# Antibody mutations against the copper chaperone CopZ

The target is the copper chaperone CopZ from Cyanobacteriota: MHISTLEIEGMMCSGCGEIIERAAKKIPGIEKCTVEFSKSQATVVYDPQLVTMETVQRALAGAGYSTQVVENSSVA

Starting antibody Fv, numbered sequentially along each chain: VH: EVQLVESGGGLVQPGGSLRLSCAASGFTVSIYSMHWVRQAPGKGLEWVAYIYPLVDLTYYADSVKGRFTISADTSKNTAYLQMNSLRAEDTAVYYCARLSLAPNSGSLALDYWGQGTLVTVSS VL: DIQMTQSPSSLSASVGDRVTITCRASQSISNFLAWYQQKPGKAPKLLIYSASNLASGVPSRFSGSRSGTDFTLTISSLQPEDFATYYCQQLMRKPLTFGQGTKVEIK

Predicted structure:
Amino acid sequence: MHISTLEIEGMMCSGCGEIIERAAKKIPGIEKCTVEFSKSQATVVYDPQLVTMETVQRALAGAGYSTQVVENSSVA
Amino acid sequence: EVQLVESGGGLVQPGGSLRLSCAASGFTVSIYSMHWVRQAPGKGLEWVAYIYPLVDLTYYADSVKGRFTISADTSKNTAYLQMNSLRAEDTAVYYCARLSLAPNSGSLALDYWGQGTLVTVSS
Amino acid sequence: DIQMTQSPSSLSASVGDRVTITCRASQSISNFLAWYQQKPGKAPKLLIYSASNLASGVPSRFSGSRSGTDFTLTISSLQPEDFATYYCQQLMRKPLTFGQGTKVEIK
């Protein structure tokens, strides 16, 4: 499992976080997606054999949210 | 090759209904945000609605909210705009368009457009 | 809703002229602005995305820039095929509003 942190543009309210989490959860290979509103960030835990961060970012862009990957790590 | 083909336009009386179709090829509609944009004769572009089929997310301009319904049939790779309670001011060419998804560049834009279909609402 | 105010609404220019079109957002939209070109009877065509990036196949005489909430489309040397109407669109917040358009006509 890999963990990636996304910086999210245009996050204005806590309700936006729910939409982002719901979009990410629809993608096969996503274990977990948690939005931290105060940081305008999302943390995504995923299986790199099933999904790329590009695919996750495409899903969020479809909902109207531009993102950048700002941190990557493997689960210890 | 990405292509979008609208259909279903025509002449309709006020209060009537039409369903517009946007048939897509060269990409999978289910993972793209699909938009309707209209243009009244001699006027500018007006954003109407979008659907993101992945999460059934929809949004409508206030001018059409409650009268128009956007939907998608992913098995047919097609988006639809059901237009009810049509008014003379709904007369326009209706375009469907795809939102670009280039997340590494932060690129959001309507990168591919159909040819448009004309809707005329007249007595 | 975010309003997009384009200026001018029309202009007349000669082949070879430098043309500048401005679009102002009513609030911050970061760089989430696109420019489109539309010729009579045709669908709009994407020119610029993210305020300053040329779309594929767009000639280098087109450029875009941002200063705060002011966005500019520049055509460095106008060509006969550039006579069209130009629209900006913000993609920051729904509804994804367009400017009213700028018609570029031959002088």

All structures and binding changes here are computed predictions, not observations.

## Step 1: heavy-chain Leu54Ile and Gly106Asn, light-chain Phe32Thr

Heavy-chain Leu54 rests on target Lys26, heavy-chain Gly106 grazes target Ser66, and light-chain Phe32 lies against target Glu9 and Ser66. What do isoleucine, asparagine and threonine do in their places?

They are predicted to destabilize the complex, so the starting design remains the template, the best design so far. No reliable pose emerges to show why.

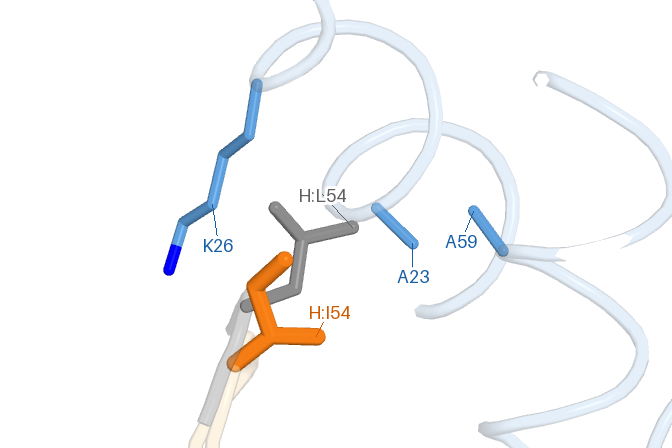
Heavy-chain Leu54Ile near target Ala23, Lys26 and Ala59, with the old side chain gray, the new one orange and target residues blue. The close-ups each come from a single predicted structure, whose polar contacts are dashed; a bond that most other predictions lack is treated as absent in the text.

## Step 2: heavy-chain Tyr52Asp and Leu108Ile

Tyr52 covers target Ala59, Gly62 and Ala63 and hydrogen-bonds to the Ala59 backbone, while Leu108 touches target Ala61. How do aspartate and isoleucine compare?

The pair is predicted to destabilize the complex and is dropped. The pose is uncertain, but aspartate probably covers this nonpolar patch poorly.

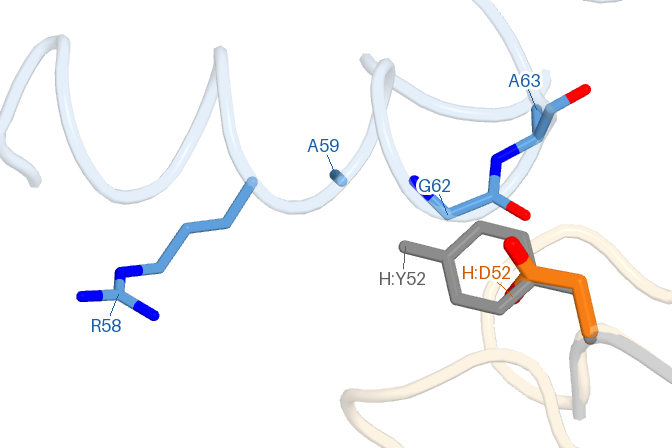
Heavy-chain Tyr52Asp, overlaid on the template's pose, near target Ala59, Gly62 and Ala63.

## Step 3: heavy-chain Leu54Phe and Leu101Tyr

Leu54 touches target Lys26, and Leu101 touches target Arg58 and Ala61. What happens when both become aromatic?

The rings are predicted to stabilize the complex, and this design becomes the template. Phe54 spreads over target Ala23, Lys26, Ile27 and Ala59, with a backbone hydrogen bond to Lys26. Tyr101 adds target Gln57 to the leucine's partners. Broader coverage of the helices likely helps, though neither mutation is tested alone.

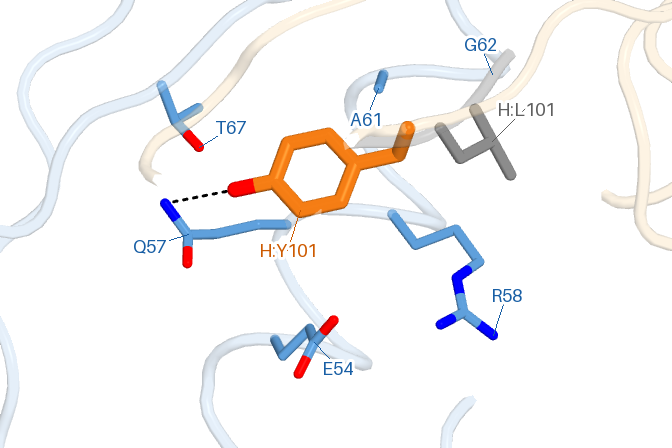
Heavy-chain Leu101Tyr near target Gln57, Arg58, Ala61 and Thr67.

## Step 4: heavy-chain Val55Ile and Pro103Ile, light-chain Arg93Ser

Heavy-chain Val55 touches target Ala23 and forms a backbone hydrogen bond with Arg22. Heavy-chain Pro103 meets target Glu54, and light-chain Arg93 meets target Met12. What follows from two isoleucines and a serine?

Together they are predicted to stabilize the complex, and all three enter the template. Ile55 packs against target Arg22 and Ala23, Ile103 spans Glu54 and Gln57, and Ser93 has no lasting contact. Heavy-chain Tyr101 gains hydrogen bonds involving target Arg58 and Thr67, while heavy-chain Phe54 leaves Ala59. A closer fit along the helices may outweigh the losses.

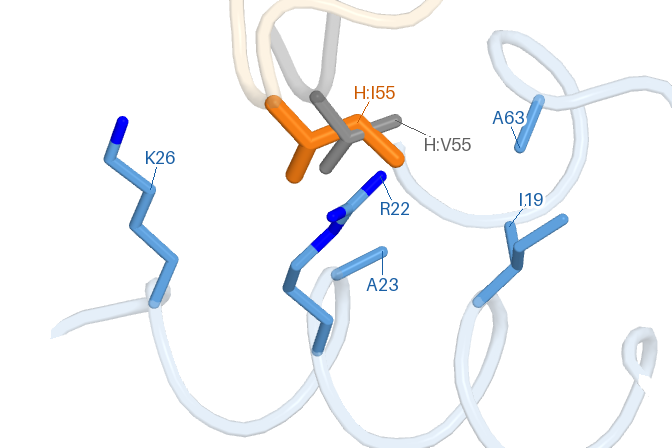
Heavy-chain Val55Ile near target Arg22, Ala23 and Lys26.

## Step 5: heavy-chain Leu57Ile, light-chain Ser30Tyr

Heavy-chain Leu57 bridges target Ile19 and Ala63, and light-chain Ser30 just brushes target Glu9. Does it matter if they become isoleucine and tyrosine?

The change is predicted to destabilize the complex, so the template stands. Ile57 keeps target Ala63 but loses Ile19, and Tyr30 finds no steady partner. Isoleucine branches nearer the backbone than leucine, which may shorten its reach.

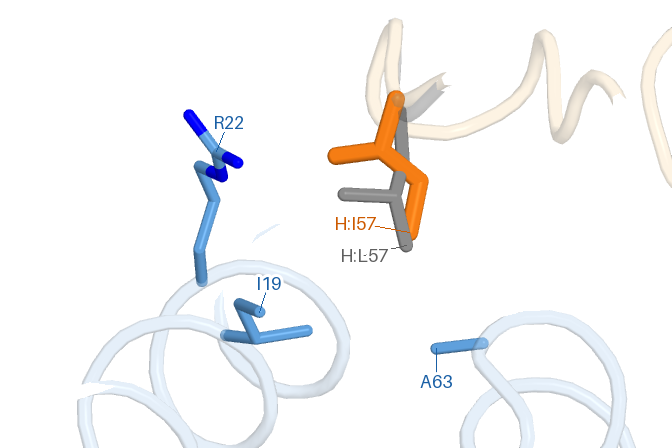
Heavy-chain Leu57Ile near target Ile19 and Ala63.

## Step 6: heavy-chain Gly106Pro and Leu108Arg, light-chain Phe32Val

Heavy-chain Gly106 makes a backbone hydrogen bond with target Ser66, heavy-chain Leu108 touches target Ala61 and Gly64, and light-chain Phe32 touches target Glu9 and Ser66. How do proline, arginine and valine fare?

This set is predicted to destabilize the complex greatly and is discarded. Pro106 and Arg108 only skim the target, and Val32 loses steady contact. Proline's rigidity and missing backbone NH may explain why the Ser66 bond disappears.

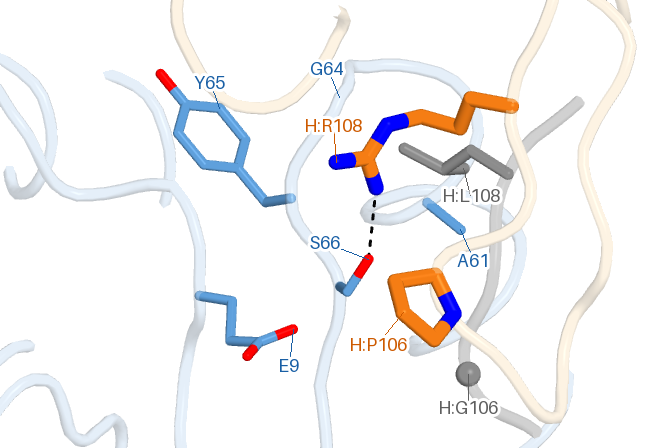
Heavy-chain Gly106Pro and Leu108Arg near target Ala61, Gly64, Tyr65 and Ser66.

## Step 7: heavy-chain Phe54Asp and Ile103Val

Phe54 covers target Ala23, Lys26 and Ile27, and Ile103 lies on target Glu54 and Gln57. What comes of aspartate and valine here?

A large destabilization is predicted, and the template is kept. No dependable pose results. Aspartate could in principle pair with target Lys26, but the site probably favors a ring against the lysine's carbon chain and its nonpolar neighbors.

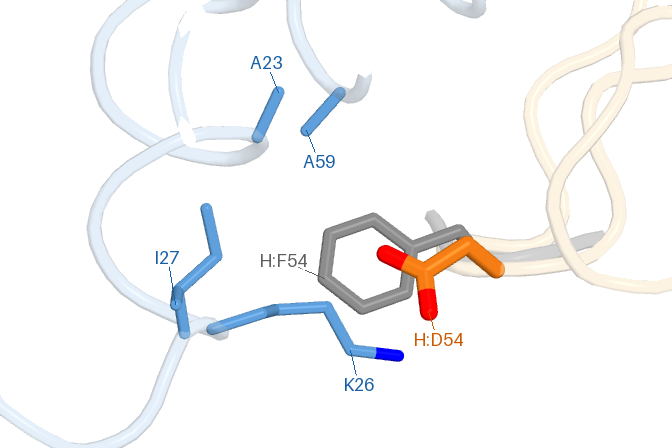
Heavy-chain Phe54Asp near target Ala23, Lys26 and Ile27.

## Step 8: heavy-chain Phe54Leu and Leu57Met

Phe54 sits on target Ala23, Lys26 and Ile27, and Leu57 on target Ile19 and Ala63. What if both change but stay hydrophobic?

The swaps are predicted to destabilize the complex and are not kept. Met57 preserves the leucine's contacts, but Leu54 reaches only target Lys26, and heavy-chain Tyr101 lets go of target Arg58. The missing ring is the likelier cause, echoing step 3.

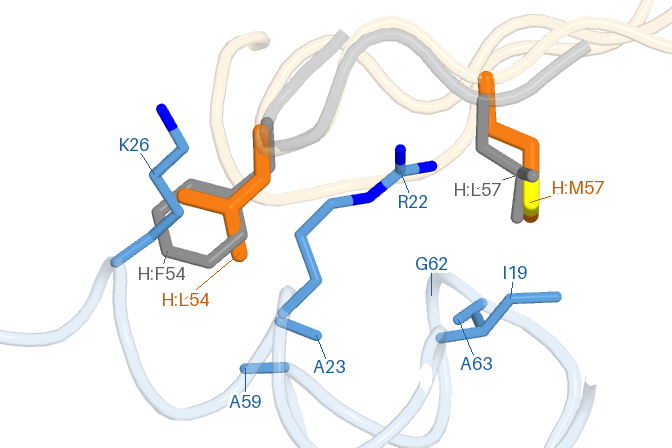
Heavy-chain Phe54Leu and Leu57Met near target Ile19, Ala23, Lys26 and Ala63.

## Step 9: heavy-chain Ser33Ile and Gly106Ile

Ser33 touches target Gly62, and Gly106 has its backbone bond with target Ser66. What does isoleucine do at both positions?

It is predicted to destabilize the complex severely, leaving the template unchanged. The pose is unresolved, but both small residues lie close to the target, where branched side chains may not fit.

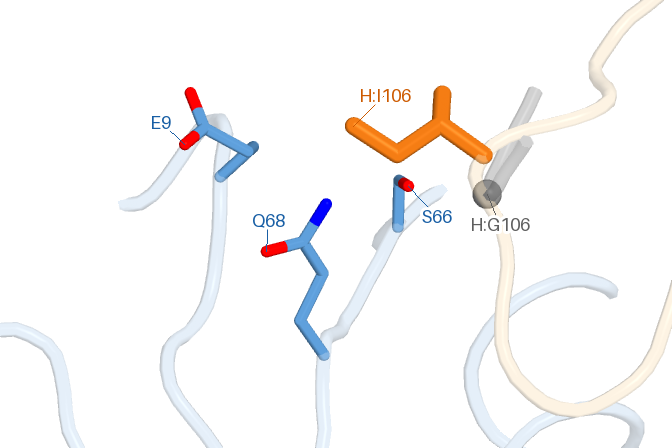
Heavy-chain Gly106Ile, overlaid on the template's pose, near target Glu9, Ser66 and Gln68.

## Step 10: heavy-chain Tyr52His and Ile55Phe

Tyr52 lies over target Ala59, Gly62 and Ala63, and Ile55 over target Arg22 and Ala23. How does the interface respond to histidine and phenylalanine?

The prediction is a strongly destabilized complex, and both mutations are dropped. With no trustworthy pose, the cause is open: histidine may fall short of tyrosine's bond to the Ala59 backbone, or phenylalanine may crowd the helix.

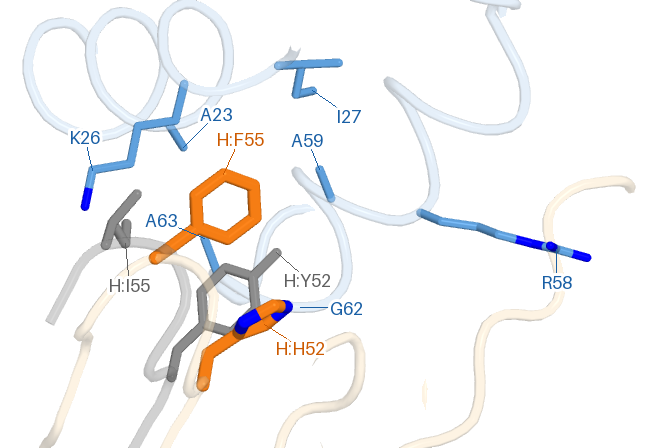
Heavy-chain Tyr52His and Ile55Phe near target Ala23, Lys26, Ala59 and Ala63.

## Step 11: heavy-chain Tyr101Val, light-chain Lys94Thr

Heavy-chain Tyr101 packs against target Gln57, Arg58, Ala61 and Ser66, with hydrogen bonds involving Arg58 and the Thr67 backbone. Light-chain Lys94 bonds to the backbone of target Ala63. What changes with valine and threonine?

These mutations are predicted to destabilize the complex and are set aside. Val101 retains only target Ala61, Thr94 has no steady contact, and the antibody shifts, losing heavy-chain Tyr50's bond to Ala63. Both replacements are probably too short.

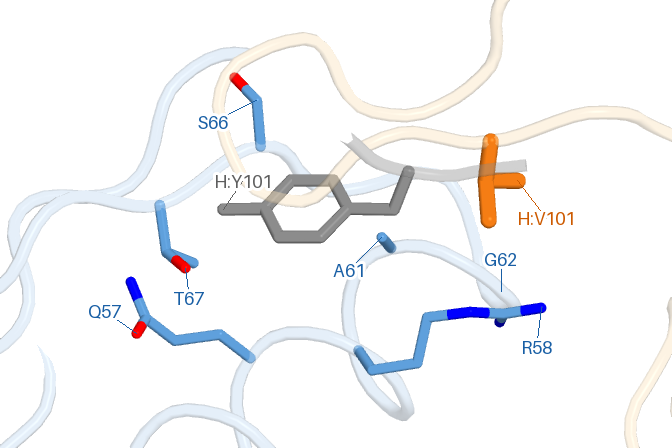
Heavy-chain Tyr101Val near target Gln57, Arg58, Ala61 and Thr67.

## Step 12: heavy-chain Ile103Phe and Leu108Arg

Ile103 meets target Glu54 and Gln57, and Leu108 meets target Ala61 and Gly64. What is the effect of phenylalanine and arginine?

Destabilization is predicted, so the template holds. Phe103 keeps the same partners, and Arg108 trades packing for a hydrogen bond to the target's Gly64 backbone. Meanwhile, heavy-chain Tyr101 loses its bonds to target Arg58 and Thr67, suggesting that the added bulk disturbs their shared loop.

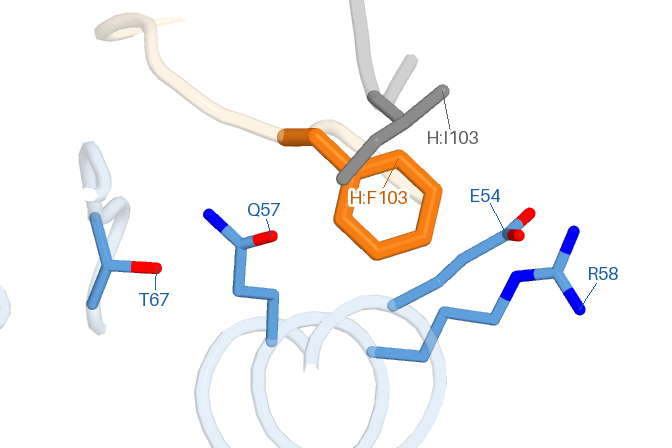
Heavy-chain Ile103Phe near target Glu54, Gln57 and Arg58.

## Step 13: heavy-chain Tyr50Asp and Leu57Phe

Tyr50 hydrogen-bonds to the backbone of target Ala63, and Leu57 packs against target Ile19 and Ala63. Where do aspartate and phenylalanine lead?

They are predicted to destabilize the complex sharply and are not carried forward. No pose is reliable. Aspartate likely cannot reproduce tyrosine's bond, being shorter and normally unable to donate one, and phenylalanine may be too bulky.

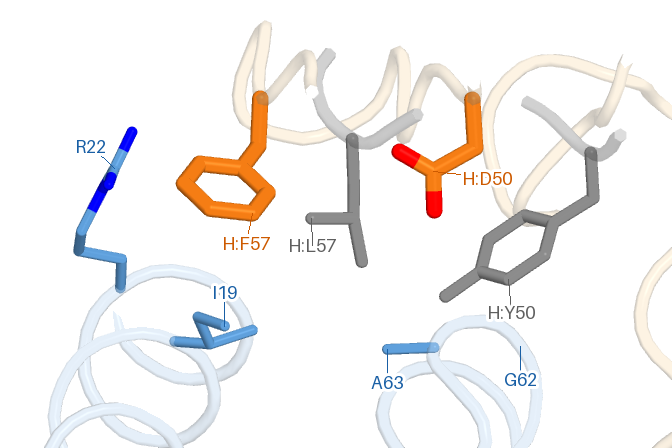
Heavy-chain Tyr50Asp and Leu57Phe near target Ile19, Gly62 and Ala63.

## Step 14: heavy-chain Tyr101His, light-chain Lys94Asn

Heavy-chain Tyr101 stretches from target Gln57 to the Thr67 backbone, and light-chain Lys94 reaches the backbone of target Ala63. Can histidine and asparagine stand in for them?

The substitutes are predicted to destabilize the complex, and the template stays. His101 packs only against target Arg58 and Ala61, while Asn94 makes no lasting contact. Both can form hydrogen bonds, so reach seems to be what they lack.

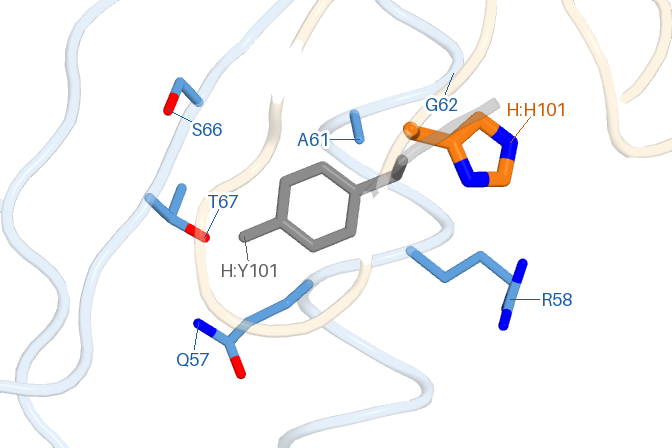
Heavy-chain Tyr101His near target Arg58, Ala61 and Thr67.

## Step 15: heavy-chain Ser33Pro, Tyr52Phe and Phe54His

Ser33 touches target Gly62, Tyr52 bonds to the backbone of target Ala59, and Phe54 covers target Ala23, Lys26 and Ile27. What results from proline, phenylalanine and histidine?

The trio is predicted to destabilize the complex greatly and is dropped. The pose is too uncertain to read. Losing tyrosine's hydroxyl, stiffening the loop at 33 and making ring 54 polar could each contribute.

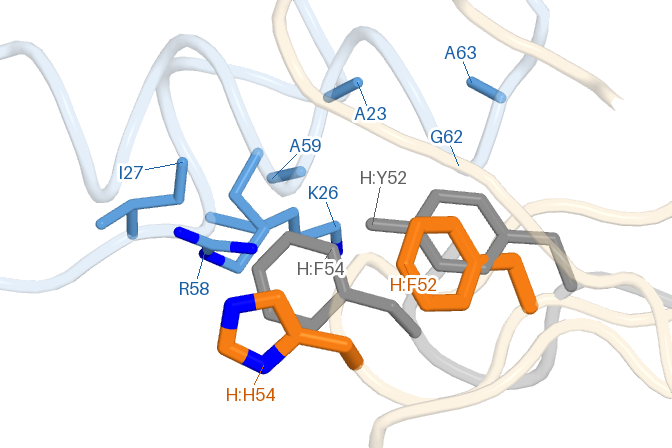
Heavy-chain Tyr52Phe and Phe54His near target Lys26, Ile27, Ala59 and Ala63.

## Step 16: heavy-chain Tyr52Arg and Leu99Trp

Tyr52 covers target Ala59, Gly62 and Ala63, while Leu99 only grazes target Ala61. How do arginine and tryptophan perform?

A large destabilization is predicted, and neither is kept. There is no dependable pose, but flexible, charged arginine may match this patch poorly, and tryptophan may lack room.

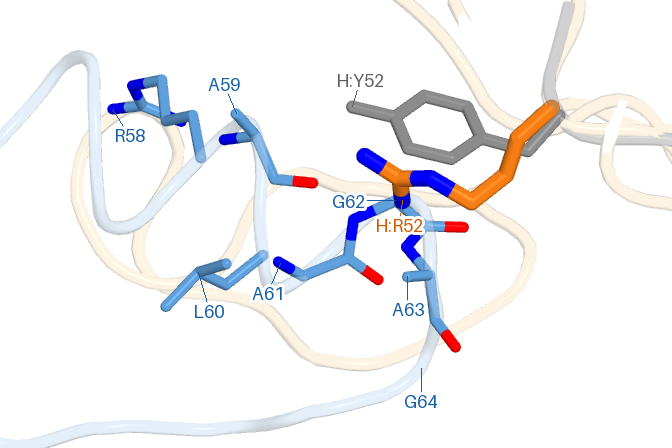
Heavy-chain Tyr52Arg, overlaid on the template's pose, near target Ala59, Gly62 and Ala63.

## Step 17: light-chain Phe32Gln and Met92Leu

Phe32 lies against target Glu9 and Ser66, and Met92 touches target Gly10. What do glutamine and leucine bring?

They are predicted to stabilize the complex greatly, and both enter the template. Gln32 hydrogen-bonds to target Glu9 and Ser66, Leu92 packs against Glu9, Gly10 and Met12, and light-chain Ser30 gains a bond to Glu9. Glutamine probably satisfies polar groups that phenylalanine merely covers, with a reach that threonine and valine lack. The two mutations' shares cannot be separated.

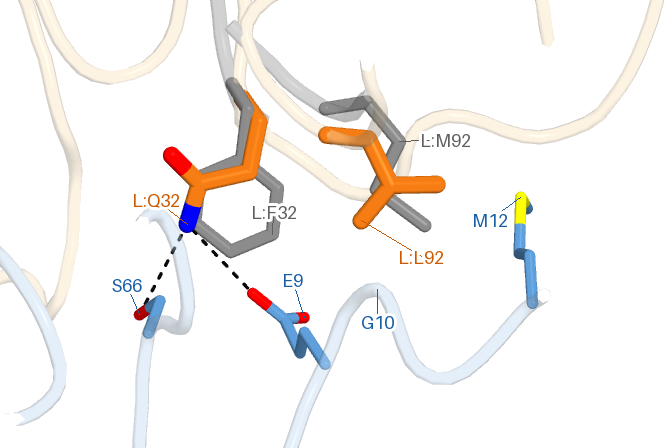
Light-chain Phe32Gln and Met92Leu near target Glu9, Gly10, Met12 and Ser66.

## The best design and what CopZ favors

The best design combines steps 3, 4 and 17 and is predicted to form a far more stable complex than the starting antibody: VH: EVQLVESGGGLVQPGGSLRLSCAASGFTVSIYSMHWVRQAPGKGLEWVAYIYPFIDLTYYADSVKGRFTISADTSKNTAYLQMNSLRAEDTAVYYCARLSYAINSGSLALDYWGQGTLVTVSS VL: DIQMTQSPSSLSASVGDRVTITCRASQSISNQLAWYQQKPGKAPKLLIYSASNLASGVPSRFSGSRSGTDFTLTISSLQPEDFATYYCQQLLSKPLTFGQGTKVEIK

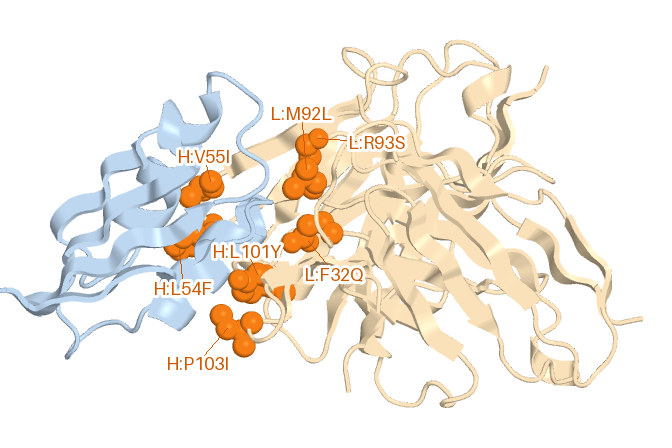
The whole final complex, with the target pale blue, the antibody pale orange and side chains that differ from the start as orange spheres.

Because mutations come in groups, preferences at single positions are inferences. Around target Ala59 to Ala63, the predictions favor long side chains that bond to exposed backbone: heavy-chain Tyr50 and Tyr52 and light-chain Lys94. Heavy-chain Tyr101 similarly reaches from the helix to target Thr67, flanked by heavy-chain Ile103 and Leu108.

Along the target's Ile19 to Ile27 stretch, they favor hydrophobic packing by heavy-chain Phe54, Ile55 and Leu57. At target Glu9 and Ser66, they favor a polar partner, light-chain Gln32, with light-chain Leu92 covering the neighboring loop.

They disfavor bulk or proline at heavy-chain 33 and 106, charge at heavy-chain 50, 52, 54 and 108, and shorter side chains at heavy-chain 101 and light-chain 94.